# Nanobody mutations against a Flavobacteriaceae aspartyl protease

The target, an aspartyl protease from Flavobacteriaceae: MSDKEIEIRLDLKIDEHGFFYTNMDISKNDLSKTAYNCKVIIDTGASTSLIKPHLAENINIIRYGETNISNPLSLERERTNAYEVNLSNDLIMIPKLKCIEMKDLLYPADFLIGINVIKHYDFHWDSLNKNAYMVFRNKNHDV

The starting nanobody, numbered sequentially along its chain: QVQLQESGGGLVQAGGSLRLSCAASGNTLGILVLGWYRQAPGKEREFVAAISYFGTPTYADSVKGRFTISRDNAKNTVYLQMNSLKPEDTAVYYCASLSRRYWGQGTQVTVSS

This is the structural model for those sequences.
Amino acid sequence: MSDKEIEIRLDLKIDEHGFFYTNMDISKNDLSKTAYNCKVIIDTGASTSLIKPHLAENINIIRYGETNISNPLSLERERTNAYEVNLSNDLIMIPKLKCIEMKDLLYPADFLIGINVIKHYDFHWDSLNKNAYMVFRNKNHDV
Amino acid sequence: QVQLQESGGGLVQAGGSLRLSCAASGNTLGILVLGWYRQAPGKEREFVAAISYFGTPTYADSVKGRFTISRDNAKNTVYLQMNSLKPEDTAVYYCASLSRRYWGQGTQVTVSS
């Protein structure tokens, strides 16, 4: 049993629209293709994580039906472009992060981390000091 | 300043094993994810493996099942255990921060048939 809880603090910035964000590289899980220094928003209002479609085209293979609604009893098939990506910087690495394409191109970001990821970490906002950060610990699943 | 120093390269027969080490020194507080890249003659530098501070690894598909990355945080050292080596694994292996801001000098691995 580890007797020491190690914490890694990822500081977040606040953009002109009020979104919490940081910059990270976004890559295929084997890192064969990487988009560097992408703007990544942290959004507790999103149930899933989202990737800008143009970025997704350049990084990873499109997957269908993994975590999305299938329509086995209908003549119509609905496909949702879904991906697994690696998000990283020099502090942390989040491999095999599941995301889908952004449908709304008005987001001022390349990537949006939703509840599917946030729920595994501590999120802190100090309104007096305008200071936000996420905390990653040894016992989190994917860091 | 951050310094990355590789060691453990050499000449080995196909099917053999080598263990590479990367010792990090200097101001390493902001550099917690480390990895290995390699460059064979006439090819672009390619990702091999990376490991988070907590020991979560990521591998290139070409080395999965044969290579194992690990770390000892007390020593600020990352290791690459390379098993079942093939001639196509011949390359200079570089330790690097995952942002690719810091690189070691490289260590040669040569796999003979």
């Amino acid at each position: 049993m580890s007797d020491k809880e190690i914490e890694i603090r990822l500081d977040l910035k606040i953009d002109e629209h009020g979104f919490f964000y940081t910059n990270m590289d976004i890559s295929k899980n084997d890192l064969s293709k990487t988009a560097y220094n992408c703007k990544v928003i942290i959004d507790t209002g999103a149930s899933t994580s989202l990737i800008k479609p143009h970025l997704a085209e350049n990084i990873n293979i499109i997957r269908y039906g993994e975590t999305n609604i299938s329509n086995p009893l209908s003549l119509e098939r609905e496909r949702t472009n879904a991906y697994e990506v690696n998000l990283s910087n020099d502090l942390i690495m989040i491999p095999k992060l599941k995301c889908i394409e952004m449908k709304d191109l008005l987001y001022p970001a390349d990537f949006l981390i939703g509840i599917n990821v946030i729920k595994h970490y501590d999120f802190h906002w100090d309104s007096l000091n305008k200071n936000a950060y996420m905390v990653f610990r040894n016992k989190n699943h994917d860091v | 300043q951050v310094q990355l120093q590789e060691s453990g390269g050499g000449l080995v027969q196909a099917g053999g094993s080598l263990r590479l080490s990367c010792a990090a020194s200097g101001n390493t507080l902001g550099i917690l994810v480390l990895g290995w890249y390699r460059q064979a003659p006439g090819k672009e530098r390619e990702f091999v493996a990376a490991i988070s501070y907590f020991g979560t690894p990521t591998y290139a598909d070409s080395v999965k099942g044969r290579f194992t990355i690990s770390r000892d945080n007390a020593k600020n050292t990352v290791y690459l255990q390379m098993n079942s080596l093939k001639p196509e694994d011949t390359a200079v292996y570089y330790c690097a921060s995952l942002s690719r801001r810091y690189w070691g000098q490289g260590t040669q691995v040569t796999v003979s048939s």

All structures and binding effects here are computed predictions, not measurements.

## 1. L29V/I51M

Q: Binder Leu29 and Ile51 only graze target Leu91 and Met93, respectively. What does L29V/I51M do?

A: It comes out far behind the starting design, our first reference, in the prediction. No reliable binding pose emerges, which such faint contacts do not explain.

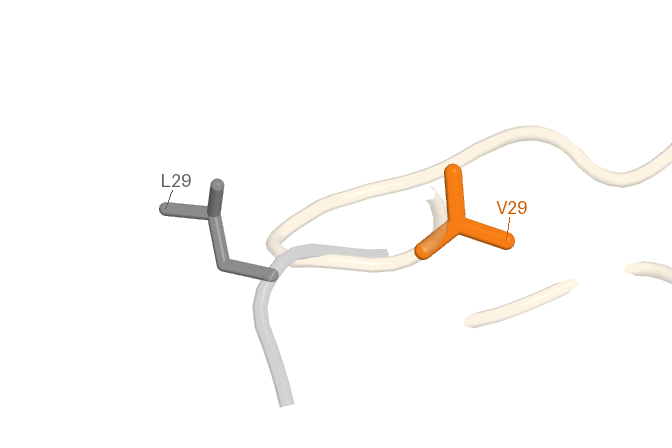
L29V overlaid on the reference pose, old side chain gray and new orange, with no target residue (otherwise blue) near enough to draw. In every panel, a dashed line is a polar contact in that particular model; the text goes by what most predictions agree on, which may be fewer bonds.

## 2. Y53N/T58E

Q: Binder Tyr53 rests on target Ile6 and Ile8, and Thr58 on target Met93. How does Y53N/T58E fare?

A: It is predicted to destabilize the complex greatly, leaving the pose uncertain. An amide and a carboxylate probably suit these hydrophobic partners poorly.

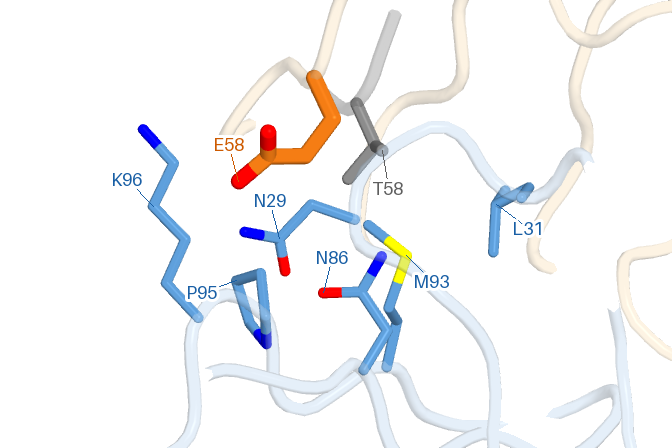
T58E with target Leu31, Met93 and Pro95.

## 3. I31G/Y53W/F54D

Q: Binder Ile31 brushes target Asp90, while Tyr53 and Phe54 cover target Ile6 and Ile8. Phe54 also reaches target Phe136, Arg137, Asn138 and Val143. What follows from I31G/Y53W/F54D?

A: The prediction puts it far behind, without a dependable pose. Burying aspartate in a largely hydrophobic patch may be costly, though the other mutations could contribute.

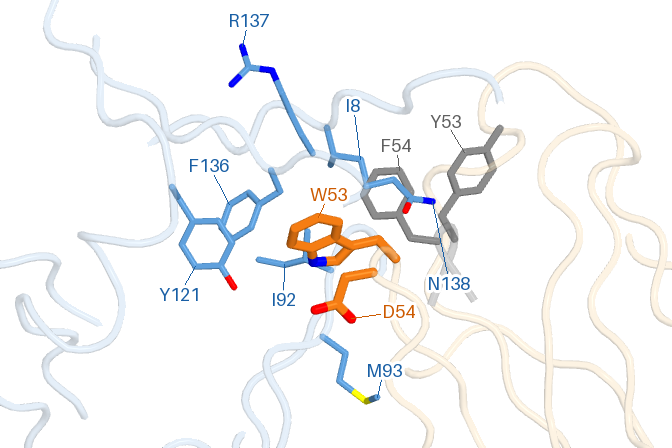
Y53W/F54D with target Ile8, Phe136 and Arg137.

## 4. I51V/S97K/S99A

Q: Binder Ile51 skims target Met93 and Ser97 skims target Asp90, to which binder Ser99 hydrogen-bonds. What about I51V/S97K/S99A?

A: Strong destabilization is predicted, and the binder cannot be placed reliably. Losing the Ser99 hydroxyl or accommodating a long lysine could be responsible.

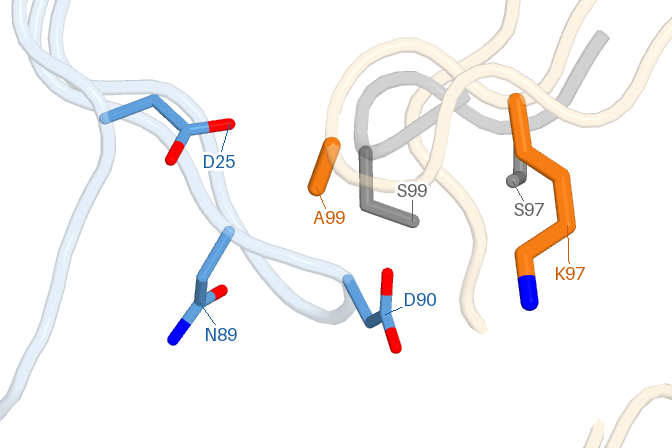
S97K/S99A with target Asp25, Asn89 and Asp90.

## 5. L32E/I51M/F54W

Q: Binder Leu32 touches target Ile8 and Leu91 and pairs backbones with target Asp90. Binder Ile51 grazes target Met93, and Phe54 covers the target's Ile6/Ile8/Phe136 patch. How does L32E/I51M/F54W compare?

A: It falls far behind in the prediction, its pose unresolved. Glutamate puts charge beside hydrocarbon, and tryptophan may crowd the patch.

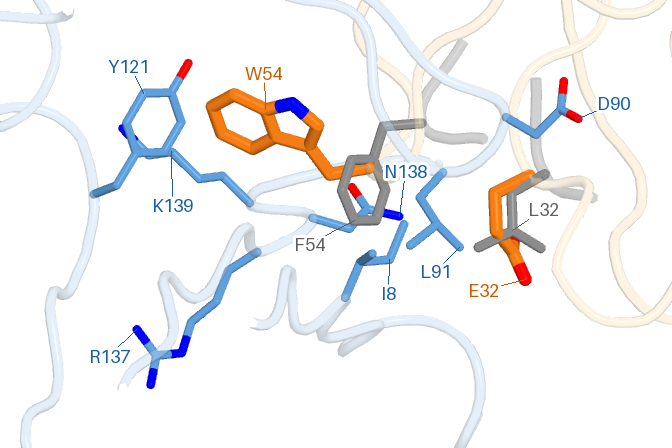
L32E/F54W with target Ile8, Leu91 and Asn138.

## 6. T56S/T58S/R100G

Q: Binder Thr56 hydrogen-bonds to the target's Val143 backbone, and Thr58 touches target Met93. Binder Arg100 salt-bridges target Asp25 and lies against target Tyr36. What does T56S/T58S/R100G do?

A: It comes out behind in the prediction, with no trustworthy pose. Removing two methyl groups and a positive charge plausibly sacrifices packing and electrostatic attraction.

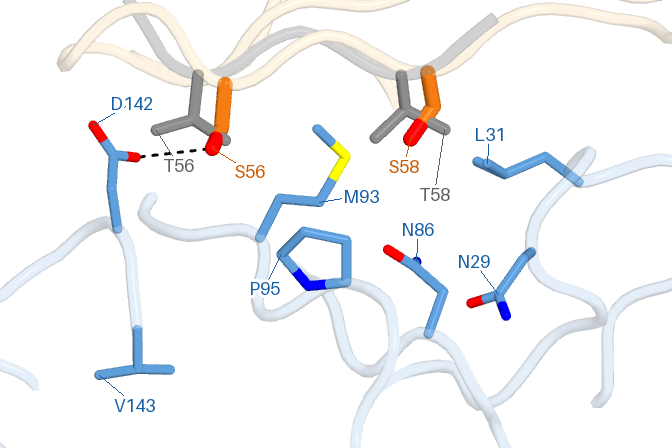
T56S/T58S with target Met93, Pro95 and Val143.

## 7. I31G/V33L/F54D

Q: Binder Val33 lies along target Asp90 through Met93, pairing backbones with Asp90, which binder Ile31 brushes. Binder Phe54 occupies the target's Ile6 patch. What happens with I31G/V33L/F54D?

A: The complex is predicted to be much less stable, and no pose is convincing. Besides aspartate's charge, the longer leucine might disturb the backbone pairing.

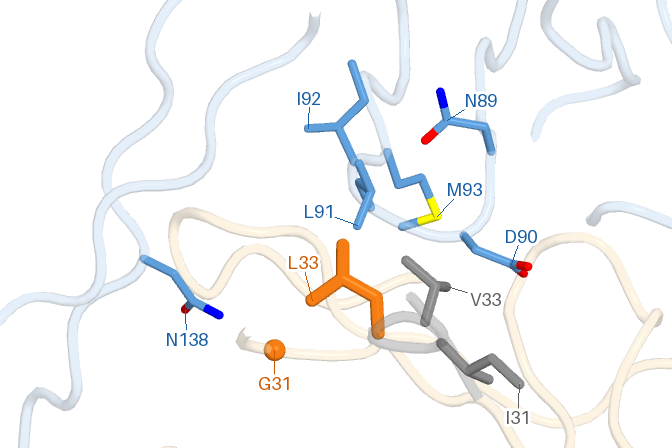
I31G/V33L with target Asp90, Leu91 and Met93.

## 8. Y53K/F54G/Y59F

Q: Binder Tyr53 and Phe54 share target Ile6 and Ile8, while Tyr59 just reaches target Asn29 and Asp30. Where does Y53K/F54G/Y59F land?

A: It lands far behind in the prediction, with its contacts undetermined. Losing neighboring rings probably strips hydrophobic cover from the target's isoleucines.

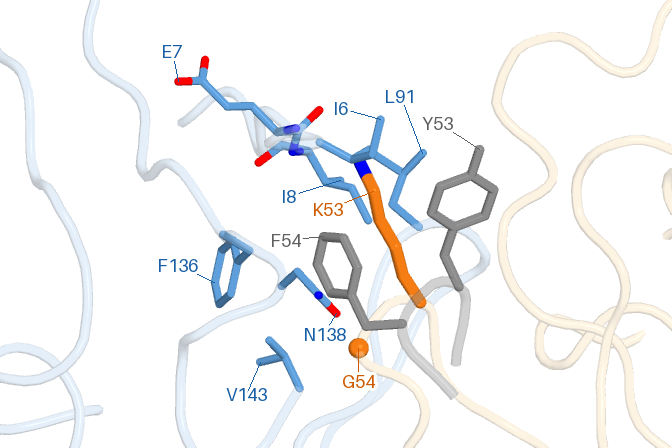
Y53K/F54G overlaid on the reference pose, with target Ile6, Ile8 and Phe136.

## 9. V33G/S52I/S99K

Q: Binder Val33 and Ser99 hydrogen-bond to target Asp90. Val33 and binder Ser52 touch target Met93, and Ser52 bonds to the target's Val143 backbone. What does V33G/S52I/S99K bring?

A: It is predicted to destabilize the complex severely, leaving no clear pose. Glycine may loosen the paired backbone, and both serine hydroxyls disappear.

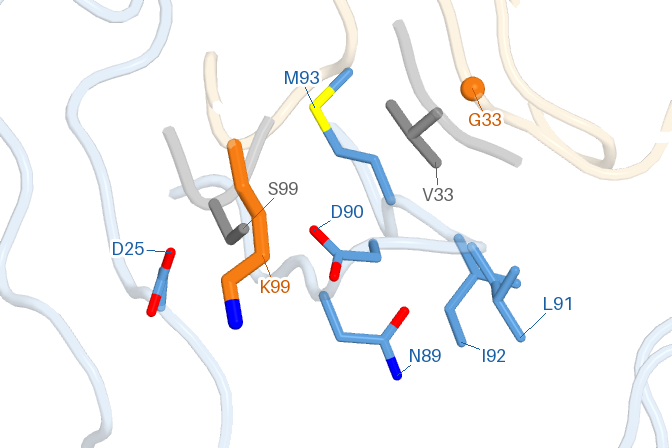
V33G/S99K with target Asp90, Leu91 and Ile92.

## 10. S52R/Y53W/T58K

Q: Binder Ser52 and Thr58 meet target Met93, and Tyr53 meets target Ile6 and Ile8. How does S52R/Y53W/T58K fare?

A: It trails far behind in the prediction and lacks a reliable pose. Two long cations may fit badly around the methionine, although tryptophan could also matter.

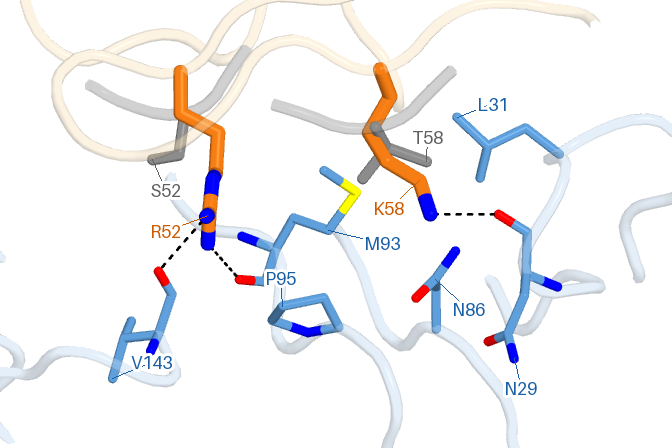
S52R/T58K with target Met93, Pro95 and Val143.

## 11. F54L/R100P

Q: Binder Phe54 sits on the target's Ile6 patch, and Arg100 engages target Asp25 and Tyr36. What results from F54L/R100P?

A: Large destabilization is predicted, with the pose in doubt. Proline removes the salt bridge and may distort CDR3, but this variant cannot separate the two mutations.

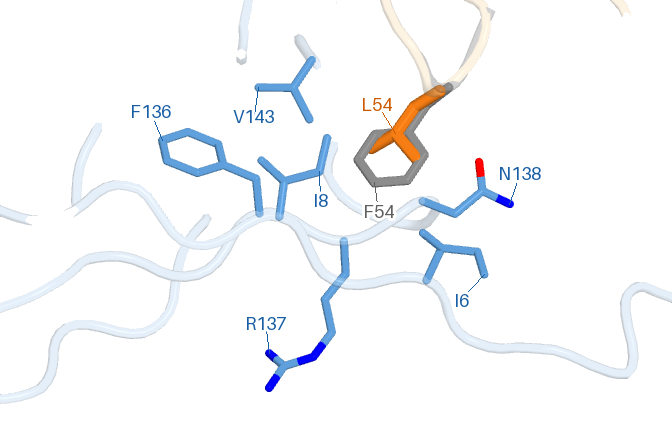
F54L overlaid on the reference pose, with target Ile6, Ile8 and Phe136.

## 12. S52D/L98K

Q: Binder Ser52 contacts target Met93 and Val143. Binder Leu98 touches target Leu31 and Ser88, its backbone bonding to target Asp90. What does S52D/L98K do?

A: It comes out ahead in the prediction and becomes the reference. Lys98 keeps the backbone bond, salt-bridges target Asp25, hydrogen-bonds to target Ser88 and touches target Asn89. Asp52 stays against target Met93, while binder positions 52, 54 and 56 lose target Val143. The new charge pairing may help, but neither mutation is isolated.

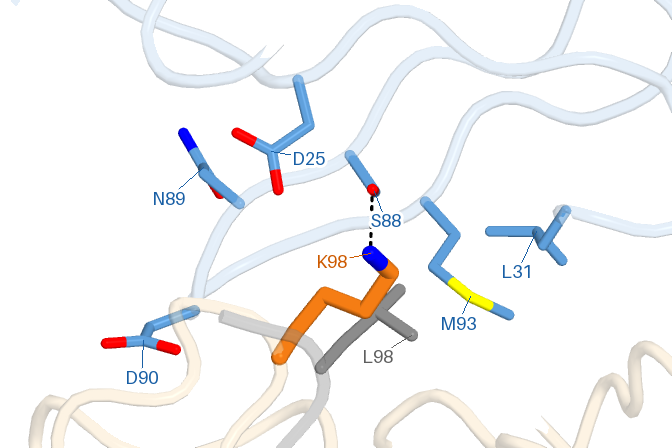
L98K with target Asp25, Ser88 and Asp90.

## 13. T58V/K98L

Q: Binder Thr58 now touches target Leu31, and Lys98 pairs with target Asp25. How does T58V/K98L compare?

A: It comes out about level in the prediction, so the reference stays. Val58 and Leu98 both contact target Leu31 and Met93, and Val58 adds target Pro95. Hydrophobic packing may offset the lost polar bonds.

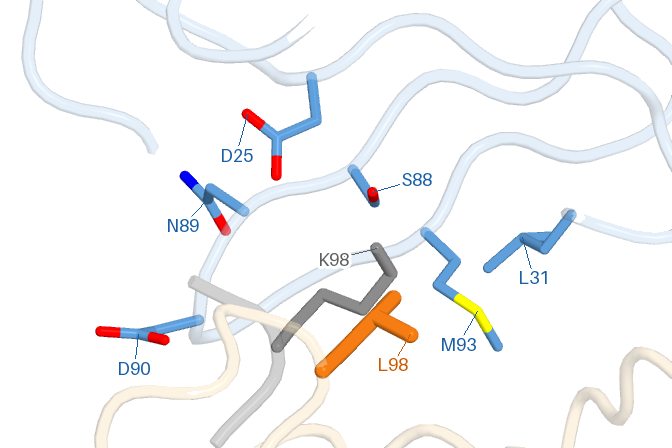
K98L with target Asp25, Leu31 and Met93.

## 14. D52S/F54D/K98L

Q: Binder Asp52 touches target Met93, Phe54 the target's Ile6 patch, and Lys98 target Asp25. What about D52S/F54D/K98L?

A: The prediction leaves it far behind, without a credible pose. This is the starting design with only F54D, so the lost pose points to aspartate being unsuited to that patch.

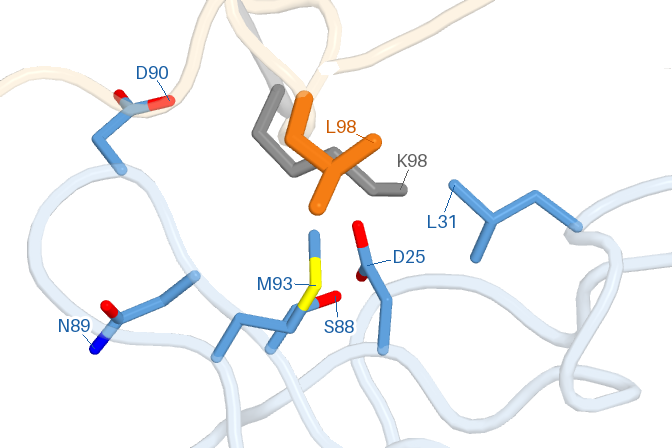
K98L with target Asp25, Ser88 and Asp90.

## 15. F54L/T58V/K98L

Q: Binder Phe54 contacts target Ile6, Ile8 and Phe136 through Asn138. Binder Thr58 meets target Leu31, and Lys98 target Asp25. What follows from F54L/T58V/K98L?

A: It is predicted to stabilize the complex and becomes the reference. Leu54 keeps the ring's partners, while Val58 and Leu98 share target Leu31 and Met93. Binder Ile31 shifts to target Leu91, Asp52 gains target Ile92, and binder Leu32 loses target Ile8 and its backbone bond to target Asp90.

Since T58V/K98L alone is neutral, F54L appears to supply the gain in this background, perhaps because leucine lets the loops settle differently. That also casts suspicion on R100P in variant 11.

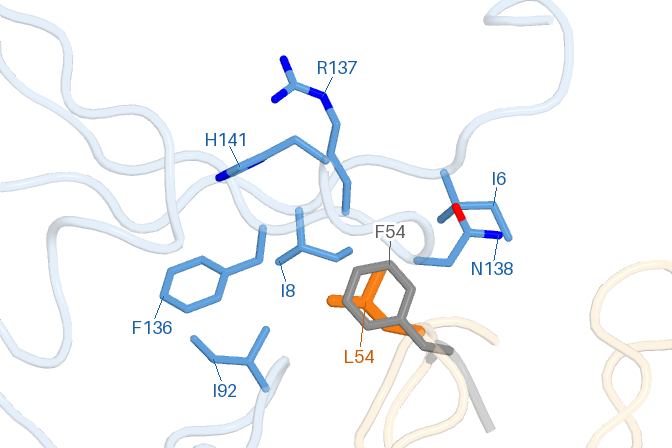
F54L with target Ile6, Ile8 and Phe136.

## 16. I31T/L54S/S99T

Q: Binder Ile31 rests on target Leu91, Leu54 covers the target's Ile6 patch, and Ser99 now only grazes target Asp90. What does I31T/L54S/S99T do?

A: It drops far behind in the prediction. Thr31 moves to target Ile8, Ser54 retains only target Asn138, and binder Asp52 loses its bond to the target's Met93 backbone. Thr99 hydrogen-bonds to target Asp90, but lost hydrophobic packing probably outweighs that.

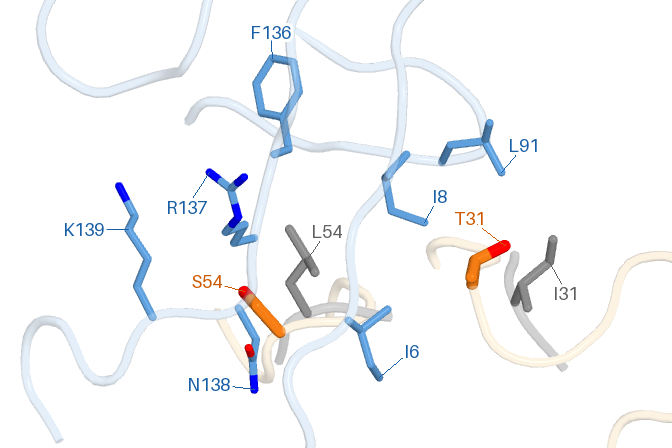
I31T/L54S with target Ile8, Leu91 and Asn138.

## 17. I31V/I51N/D52N

Q: Binder Ile31 touches target Leu91, and Ile51 skims target Met93. Binder Asp52 contacts target Ile92 and hydrogen-bonds to the Met93 backbone. How does I31V/I51N/D52N fare?

A: It is predicted to destabilize the complex greatly, and its placement is uncertain. Polar Asn51 might unsettle CDR2, though any of the mutations could contribute.

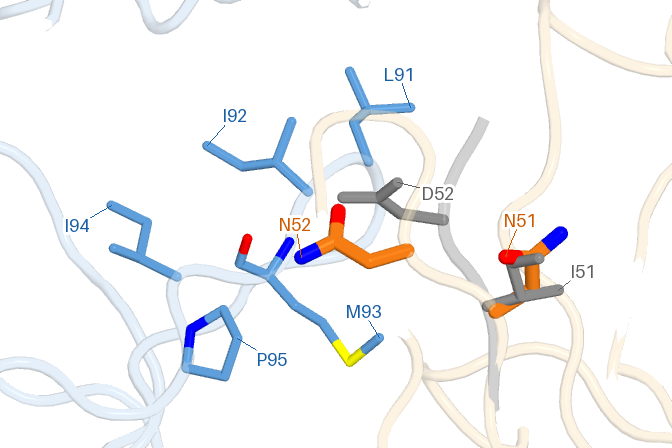
I51N/D52N overlaid on the reference pose, with target Ile92 and Met93.

## What the target asks of a binder

Variant 15, carrying S52D/F54L/T58V, is the best overall: QVQLQESGGGLVQAGGSLRLSCAASGNTLGILVLGWYRQAPGKEREFVAAIDYLGTPVYADSVKGRFTISRDNAKNTVYLQMNSLKPEDTAVYYCASLSRRYWGQGTQVTVSS

It comes out far ahead of the start in the prediction, with moderate confidence in its interface.

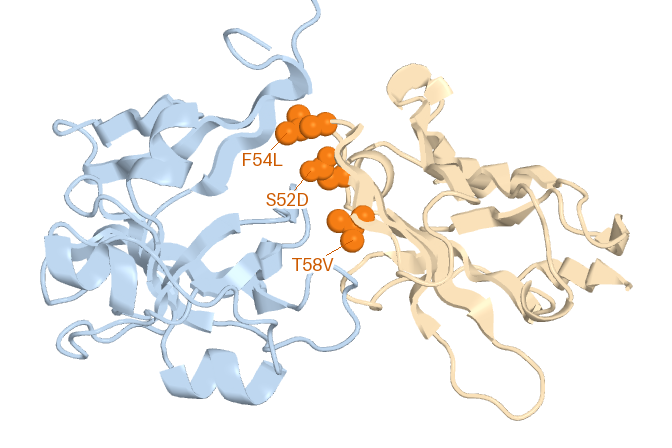
The final complex, target pale blue and binder pale orange, with the S52D/F54L/T58V side chains as orange spheres.

The predictions favor hydrophobic cover on two target surfaces. Binder Tyr53 and Leu54 serve the patch around target Ile6 and Ile8, while binder Phe47, Val58 and Leu98 gather around target Leu31. Along the target's Asp90 to Met93 stretch, the favored design has a compact valine at binder position 33 and an aspartate at 52, both hydrogen-bonded to target backbone. Binder Lys98, paired with target Asp25, is an alternative seen alongside binder Thr58.

The predictions disfavor aspartate at binder position 54 most clearly. On evidence from combined mutations only, they also discourage serine or glycine there, charge at 32 or 58, and replacing binder Ile31, Val33, Ile51, Tyr53, Ser99 or Arg100.